# Editing a nanobody against TnpV

The target is the TnpV protein from a Clostridiaceae bacterium.

Target sequence: MKTLFEESDGTYKTQNNYLISDLVLSTETELSLGKYAMIHRAYLEQHKRIVDNNLLASGKLDEYLYEIEQTALVKLKNITKQIAIKQGVTELLKVKDQIQWVRLINNIKNQAEEIIFSELIYK

Starting nanobody, numbered sequentially along the chain: DVQLVESGGGLVQAGGSLRVSCAASGRIDGVFNIGWFRQAPGKEREFVAAIEWSEGNTYYADSVKGRFTISRDSAKNTVYLQMNSLKPEDTAVYYCAAEDVFSIADPSSPSAYDYWGQGTQVTVSS

Modelled complex:
């Protein structure tokens, strides 16, 4: 029973589920958070414990993680478009050489994510 | 995969109002925009409005500005299109569509959208 675990222990928690399931993250918690919010929360738990504890104790953790996810998505959109313009990746290229277009788009996705991880998620 | 289901279409008299809804489900965490397009018989599909899922910024075609309002309810994963002051030329099948965050196309272009609903008919009588 989830409630039994919530009462029992130091590191497991609060009346909430994610501490009982922390080896993987609570399945329900992961489903309610976006990709970048989940990665950032894991980073806070491992490397910024005071920040994590303050957000959790103040009840503002969900609001903060929501803002992180929204910020990440906006930055990803903008960075992806900027890199695509710089590298000449266009809808015309997609028609002319679809294989090259796919390769360039996948590389752009990876570049944009690396920037977001460096600038937002692992800070 | 994202599933989109439109509802709320129907018959309305000119000058009237109607609200259509788009319920999104599935893997919606990578969706950047939800948009509405419409297609009248014998015509090409045209952009109506879009809303950013994250920040709520809205975009409208010139033909509907001031008459249509797009909004969202993130708790229900639903986007609404409120259509006021309807005209017979607004008669069309209205389609909901979702744009991936990594799309590089213009959000007013159908090519920016990877997922589409089946459409809901809106008919405006004289």
């Amino acid at each position: 029973m989830k409630t039994l675990f919530e009462e029992s222990d130091g590191t497991y928690k609060t009346q909430n589920n994610y501490l009982i399931s922390d080896l993987v993250l609570s399945t329900e918690t992961e489903l309610s958070l976006g990709k970048y919010a989940m990665i950032h929360r894991a980073y806070l738990e491992q490397h910024k414990r005071i920040v994590d504890n303050n957000l959790l104790a103040s009840g503002k953790l969900d609001e903060y993680l929501y803002e992180i996810e929204q910020t990440a998505l906006v930055k990803l959109k903008n960075i992806t478009k900027q890199i695509a313009i710089k590298q000449g990746v266009t809808e015309l290229l997609k028609v002319k050489d679809q294989i090259q277009w796919v390769r360039l788009i996948n590389n752009i996705k990876n570049q944009a994510e690396e920037i977001i991880f460096s600038e937002l998620i692992y800070k | 995969d994202v599933q989109l289901v439109e509802s709320g279409g129907g018959l309305v008299q000119a000058g009237g109002s109607l609200r259509v809804s788009c319920a999104a489900s599935g893997r919606i965490d990578g969706v950047f925009n939800i948009g509405w397009f419409r297609q009248a018989p014998g015509k090409e599909r045209e952009f109506v409005a879009a809303i950013e899922w994250s920040e709520g910024n809205t975009y409208y075609a010139d033909s509907v500005k001031g008459r249509f309002t797009i909004s969202r309810d993130s708790a229900k994963n639903t986007v609404y299109l409120q259509m006021n002051s309807l005209k017979p030329e607004d008669t069309a099948v209205y389609y909901c569509a979702a744009e991936d965050v990594f799309s590089i196309a213009d959000p007013s272009s159908p090519s920016a959208y990877d997922y589409w609903g089946q459409g809901t008919q809106v008919t405006v009588s004289s």

All structures and binding effects here are computed estimates, and none has been tested by experiment.

## Round 1: position 101

The first edit put alanine in place of Val101, in the binder's CDR3 loop. The valine packed against the target's Leu73, Leu76 and Lys77, and its backbone hydrogen-bonded to that lysine.

The edit was predicted to be very harmful, so the starting design remained the template, the best design so far. The variant could not be placed reliably on the target. Alanine lacks valine's two methyl branches and probably left a hydrophobic spot underfilled.

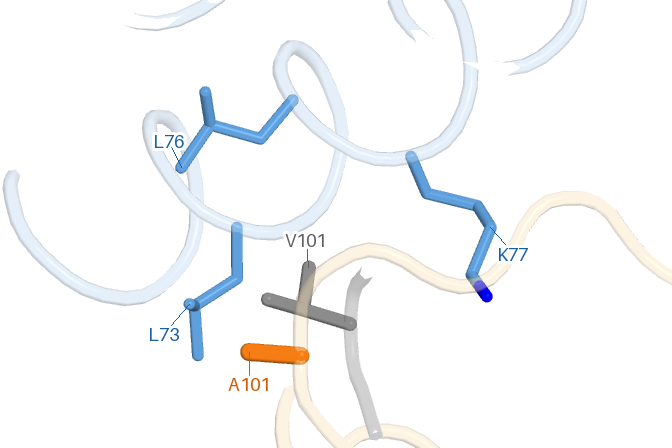
Alanine in place of Val101 near target Leu73, Leu76 and Lys77, with the old side chain gray, the new one orange and target residues blue. The close-ups each come from a single predicted structure, whose polar contacts are dashed; a bond that most other predictions lack is treated as absent in the text.

## Round 2: position 101

Threonine went in place of Val101, against the same target leucines and Lys77.

This variant ranked far worse, with no dependable binding pose. Threonine has nearly valine's shape but trades a methyl for a hydroxyl, which leucines cannot hydrogen-bond to. The site therefore seemed to need nonpolar chemistry as well as bulk.

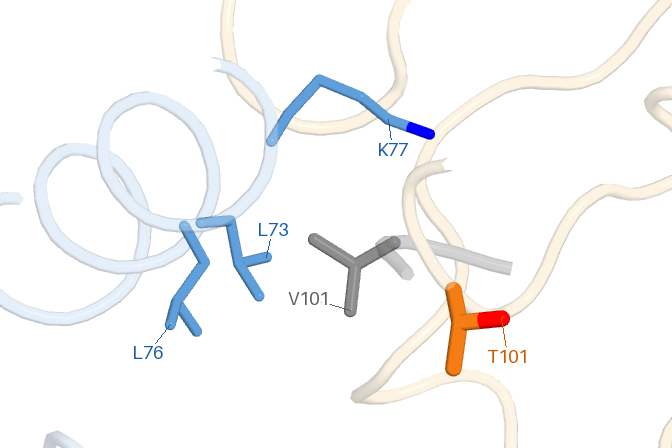
Threonine in place of Val101, beside target Leu73, Leu76 and Lys77.

## Round 3: position 101

Next came isoleucine in place of Val101, again facing target Leu73, Leu76 and Lys77.

Predicted affinity decreased sharply, and the binder's placement was uncertain. Isoleucine is hydrophobic and branched like valine, but one carbon larger. Taken with alanine and threonine, this suggested a snug site with little tolerance in size or polarity.

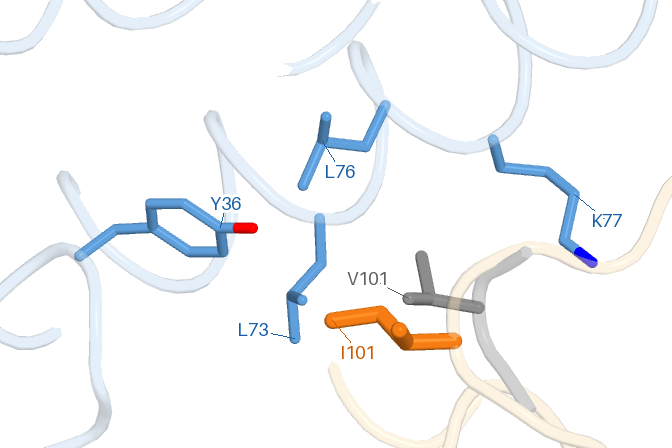
Isoleucine in place of Val101, with target Tyr36, Leu73, Leu76 and Lys77.

## Round 4: position 105

Arginine was tried in place of Ala105, a CDR3 residue that only grazed the target's Lys81 and Glu91.

The variant was predicted to bind much worse, and no credible complex emerged. Although arginine could in principle pair with Glu91, its long, positive side chain may have been crowded or repelled by nearby target lysines.

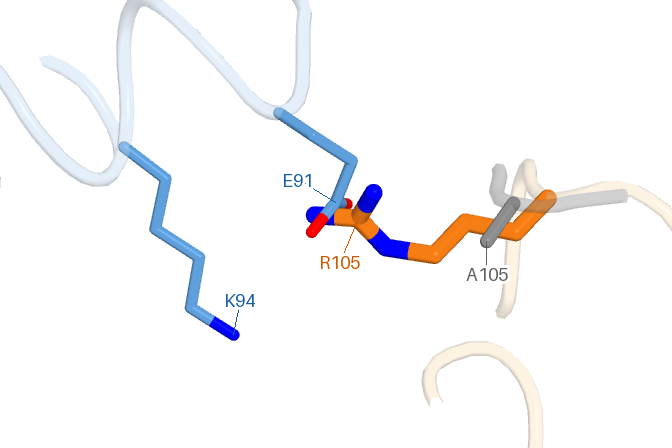
Arginine in place of Ala105, near target Glu91 and Lys94.

## Round 5: positions 54 and 100

This round combined arginine in place of Ser54 with glutamate in place of Asp100. Ser54, in CDR2, rested against target Gln70, while the backbone of Asp100, in CDR3, hydrogen-bonded to target Lys77.

The pair was predicted to be very harmful and gave no trustworthy pose. Arginine adds considerable bulk, and glutamate, despite keeping the charge, might alter the loop's shape. Either could have been responsible.

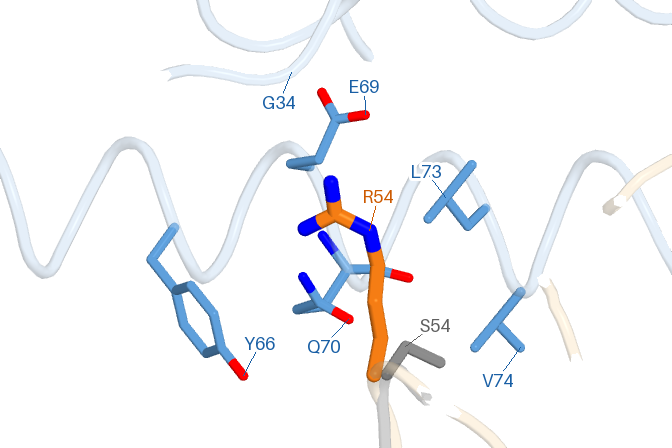
Arginine in place of Ser54, with target residues including Tyr66, Glu69 and Gln70.

## Round 6: positions 32, 101, 104 and 107

The edits were tyrosine in place of Phe32, alanine in place of Val101, threonine in place of Ile104 and serine in place of Pro107. Phe32, in CDR1, packed against target Leu73, Val74 and Lys77, sharing part of Val101's patch. Ile104, in CDR3, lay against target Ala84, Val89 and Ile105, whereas Pro107 had no consistent partner.

The design ranked far worse and could not be positioned with confidence. Ala101 alone had been enough for such a result, so little could be learned about the other edits.

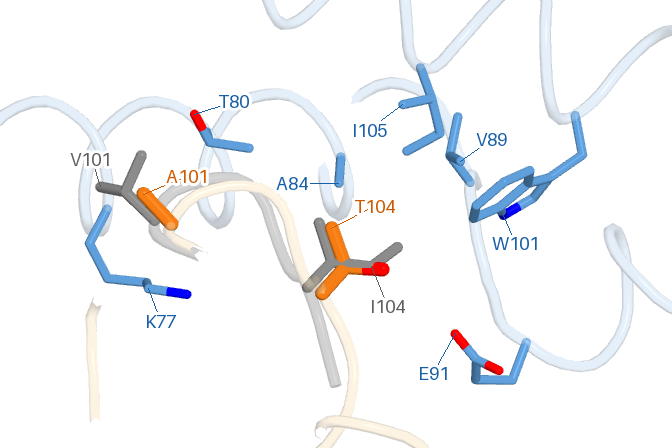
Threonine in place of Ile104 and alanine in place of Val101, with target residues including Lys77, Ala84, Val89 and Ile105.

## Round 7: positions 29, 54, 101 and 105

This variant carried serine in place of Asp29, alanine in place of Ser54, alanine in place of Val101 and glycine in place of Ala105. Asp29, in CDR1, brushed target Gly34, Lys35, Glu69 and Leu73. Ser54 met target Gln70, Val101 sat against the leucine patch, and Ala105 skimmed target Lys81 and Glu91.

Predicted affinity decreased greatly, again without a reliable pose. Losing Val101 probably masked whatever the accompanying edits did.

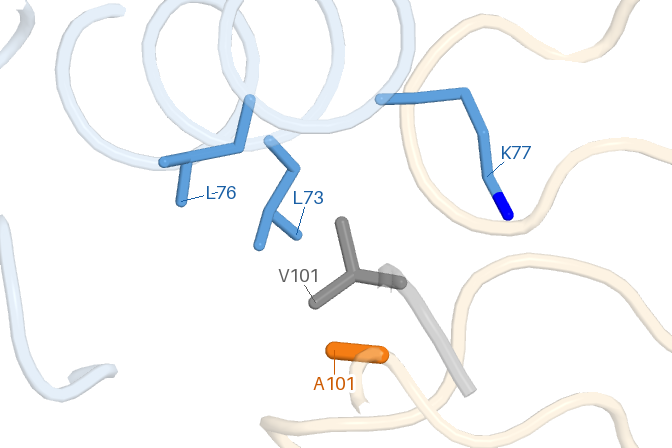
Alanine in place of Val101, facing target Leu73, Leu76 and Lys77.

## Round 8: position 29

Serine in place of Asp29 was now tried alone, at the residue that lightly touched target Gly34, Lys35, Glu69 and Leu73.

The edit was predicted to be helpful, and this design became the template. Ser29 only grazed target Gly34, but elsewhere the binder's Ser54 gained a hydrogen bond to target Gln70. Removing a negative charge near Glu69 may have let the loops settle more comfortably.

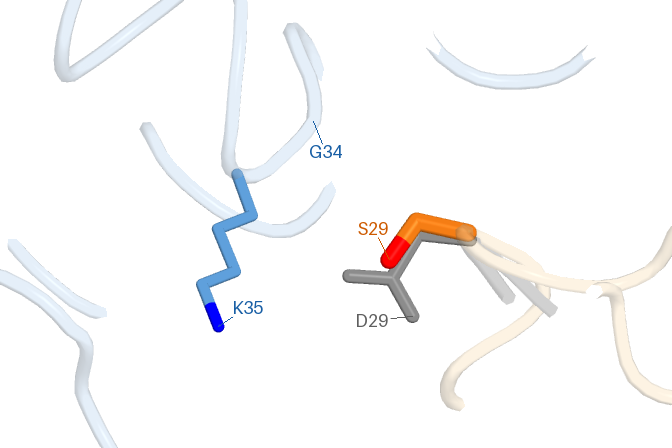
Serine in place of Asp29, near target Gly34 and Lys35.

## Round 9: positions 27 and 54

Asparagine went in place of both Arg27 and Ser54. Arg27, in CDR1, had faint contact with target Glu30 and Leu31, and Ser54 hydrogen-bonded to target Gln70.

The variant ranked worse, so the template stayed. Asn27 had no steady partner. Asn54 packed against Gln70 without hydrogen-bonding to it, and its backbone bonded to target Tyr66. Losing the serine's bond or the arginine's charge near Glu30 could have mattered, but the pairing left this unresolved.

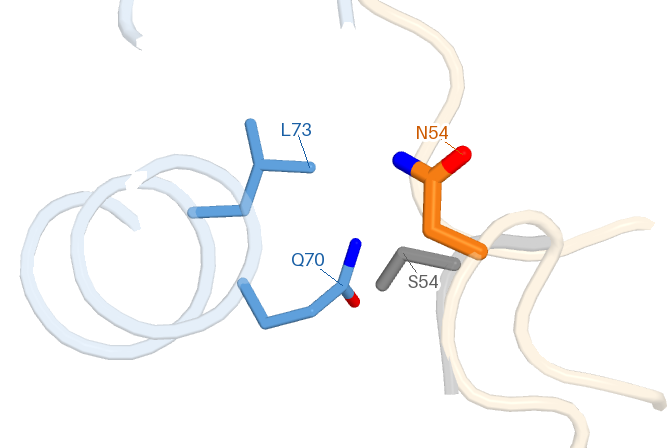
Asparagine in place of Ser54, beside target Gln70 and Leu73.

## Round 10: positions 27, 29, 32 and 111

The round brought methionine in place of Arg27, threonine in place of Ser29, methionine in place of Phe32 and histidine in place of Ser111. Arg27 skimmed target Glu30 and Leu31, and Ser29 skimmed Gly34. Phe32 packed against target Val74 and Lys77, while Ser111, in CDR3, hydrogen-bonded to target Glu91.

The combination was predicted to bind much worse, with no convincing placement. Removing the aromatic ring and disturbing the bond to Glu91 were both plausible causes, though neither was isolated.

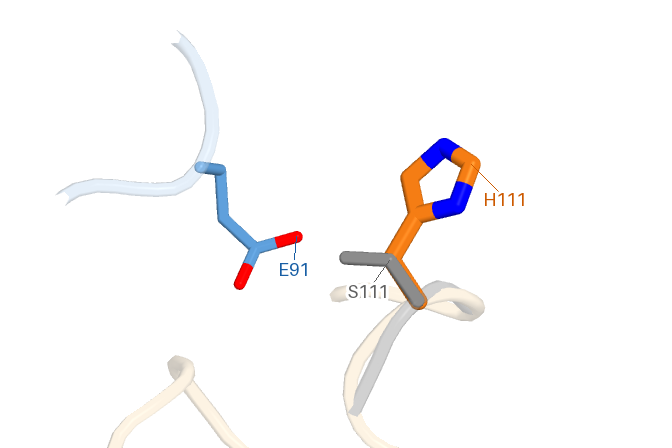
Histidine in place of Ser111, near target Glu91.

## Round 11: positions 54 and 55

CDR2 received glycine in place of Ser54 and leucine in place of Glu55. The serine hydrogen-bonded to target Gln70, and the glutamate lay against target Val74.

The modelled interaction got stronger, and both edits entered the template. The backbone of Gly54 hydrogen-bonded to target Tyr66, and Leu55 packed against Gln70. Glycine's flexibility may have eased the turn, while leucine removed a charge from beside a hydrophobic residue. The Tyr66 bond alone was an unlikely explanation, since Asn54 had also made it.

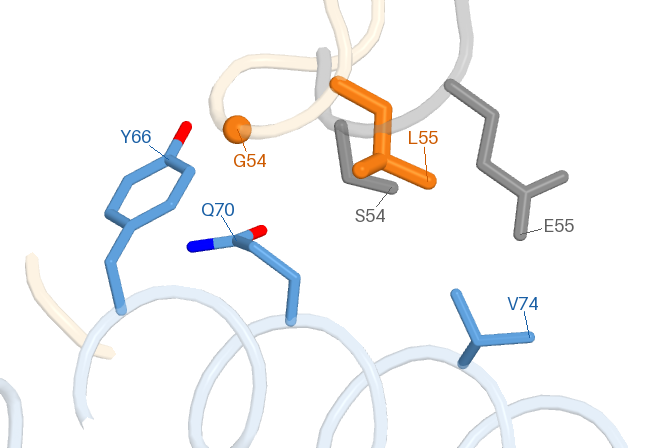
Glycine in place of Ser54 and leucine in place of Glu55, with target Tyr66, Gln70 and Val74.

## Round 12: positions 27, 28, 31 and 105

The edits were glycine in place of Arg27, leucine in place of Ile28, isoleucine in place of Val31 and glycine in place of Ala105. In this template, none of these CDR1 residues touched the target consistently, and Ala105 just reached target Lys81 and Glu91.

Predicted affinity increased, and all four edits were carried forward. The contacts at these positions were essentially unchanged and did not explain the gain. An effect on loop shape was possible, but no single edit could be credited.

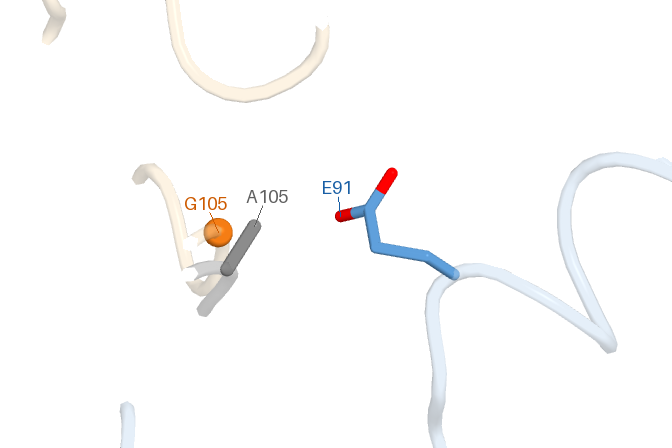
Glycine in place of Ala105, near target Glu91.

## Round 13: positions 54, 100, 104 and 105

This design had lysine in place of Gly54, asparagine in place of Asp100, leucine in place of Ile104 and asparagine in place of Gly105. The backbones of Gly54 and Asp100 bonded to target Tyr66 and Lys77, respectively. Ile104 packed against target Ala84, Val89 and Ile105, and Gly105 brushed Lys81 and Glu91.

It ranked far worse, and the binder shifted. Lys54 hydrogen-bonded to the backbone of target Ser32, used its own backbone to bond to Tyr66 and Gln70, and packed against Leu73. The binder's Leu55 picked up target Val74. Leu104 traded target Val89 for Thr80 and Lys81, while Asn105 only grazed Glu91.

Meanwhile, Asn100 and Val101 lacked their former backbone bonds to target Lys77, and the binder's Phe102 lost target Glu113. The new CDR2 contacts apparently could not make up for a loosened CDR3.

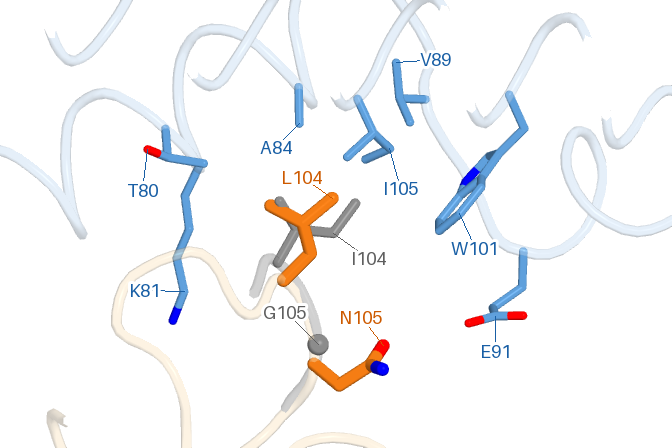
Leucine in place of Ile104 and asparagine in place of Gly105, with target residues including Lys81, Ala84, Val89, Glu91 and Ile105.

## Round 14: position 101

Isoleucine in place of Val101 was tried on the current template, where valine still packed against target Leu73, Leu76 and Lys77 and made its backbone bond to the lysine.

The modelled interaction got much weaker. Ile101 kept only Leu73, losing both Leu76 and its hold on Lys77. The extra carbon probably stopped the loop from seating fully, consistent with round 3.

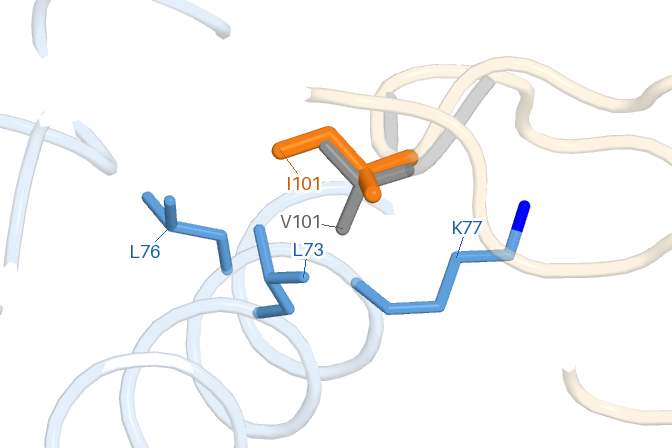
Isoleucine in place of Val101, beside target Leu73, Leu76 and Lys77.

## Round 15: position 32

Arginine went in place of Phe32, whose ring lay against target Leu73, Val74 and Lys77.

The edit was predicted to be very harmful and left no reliable pose. It removed a flat hydrophobic surface and probably brought a positive charge close to Lys77.

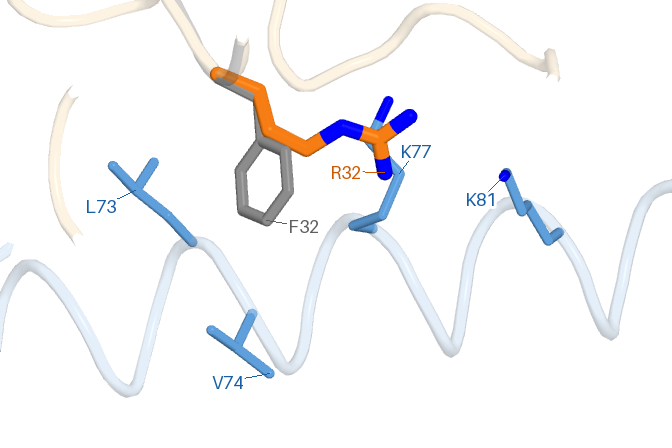
Arginine in place of Phe32, with target Leu73, Val74, Lys77 and Lys81.

## Round 16: position 32

Leucine was tried in place of Phe32, over the same patch of target Leu73, Val74 and Lys77.

The variant was predicted to bind much worse, and the template stayed. The binder moved, leaving Leu32 against Lys77 alone, and both Asp100 and Val101 lost their backbone bonds to that lysine. Hydrophobicity seemed insufficient here: the broad ring may also brace the arrangement that lets CDR3 reach Lys77.

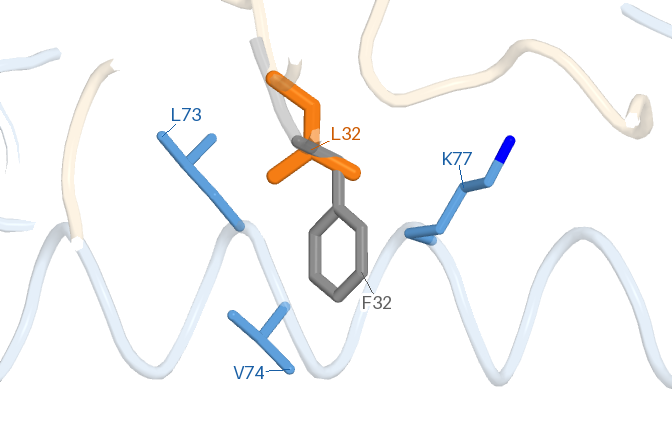
Leucine in place of Phe32, beside target Leu73, Val74 and Lys77.

## The best design

The template from round 12 was the best overall and ranked far better than the start, although its predicted interface was only moderately certain. It carried Gly27, Leu28, Ser29, Ile31, Gly54, Leu55 and Gly105.

Final sequence: DVQLVESGGGLVQAGGSLRVSCAASGGLSGIFNIGWFRQAPGKEREFVAAIEWGLGNTYYADSVKGRFTISRDSAKNTVYLQMNSLKPEDTAVYYCAAEDVFSIGDPSSPSAYDYWGQGTQVTVSS

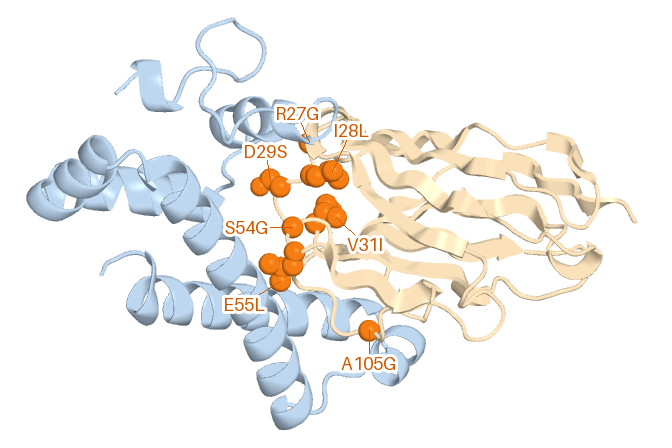
The whole final complex, with the target pale blue, the binder pale orange and the side chains that differ from the start as orange spheres.

## What the predictions favor against TnpV

The modelled interface centered on the target's helical Lys77. The binder's Glu99 formed a salt bridge with it, and the backbones of Asp100, Val101 and Ser103 hydrogen-bonded to it. The predictions favor preserving this arrangement, with an aromatic ring at binder position 32 over target Leu73, Val74 and Lys77, and valine at 101 against Leu73, Leu76 and Lys77.

Hydrophobic CDR3 side chains extended the interface. Phe102 packed against target Leu76, Thr80, Lys109 and Glu113, and Ile104 against target Ala84, Val89 and Ile105, though neither was edited alone.

Around this core, the predictions favor neutral serine over aspartate at binder position 29, glycine and leucine together at 54 and 55 near target Tyr66 and Gln70, and a small residue at 105. They argue against making position 101 smaller, larger or polar, removing the ring at 32, or putting arginine at 105. Long, positive side chains at 54 also look risky, although they appeared only alongside other edits.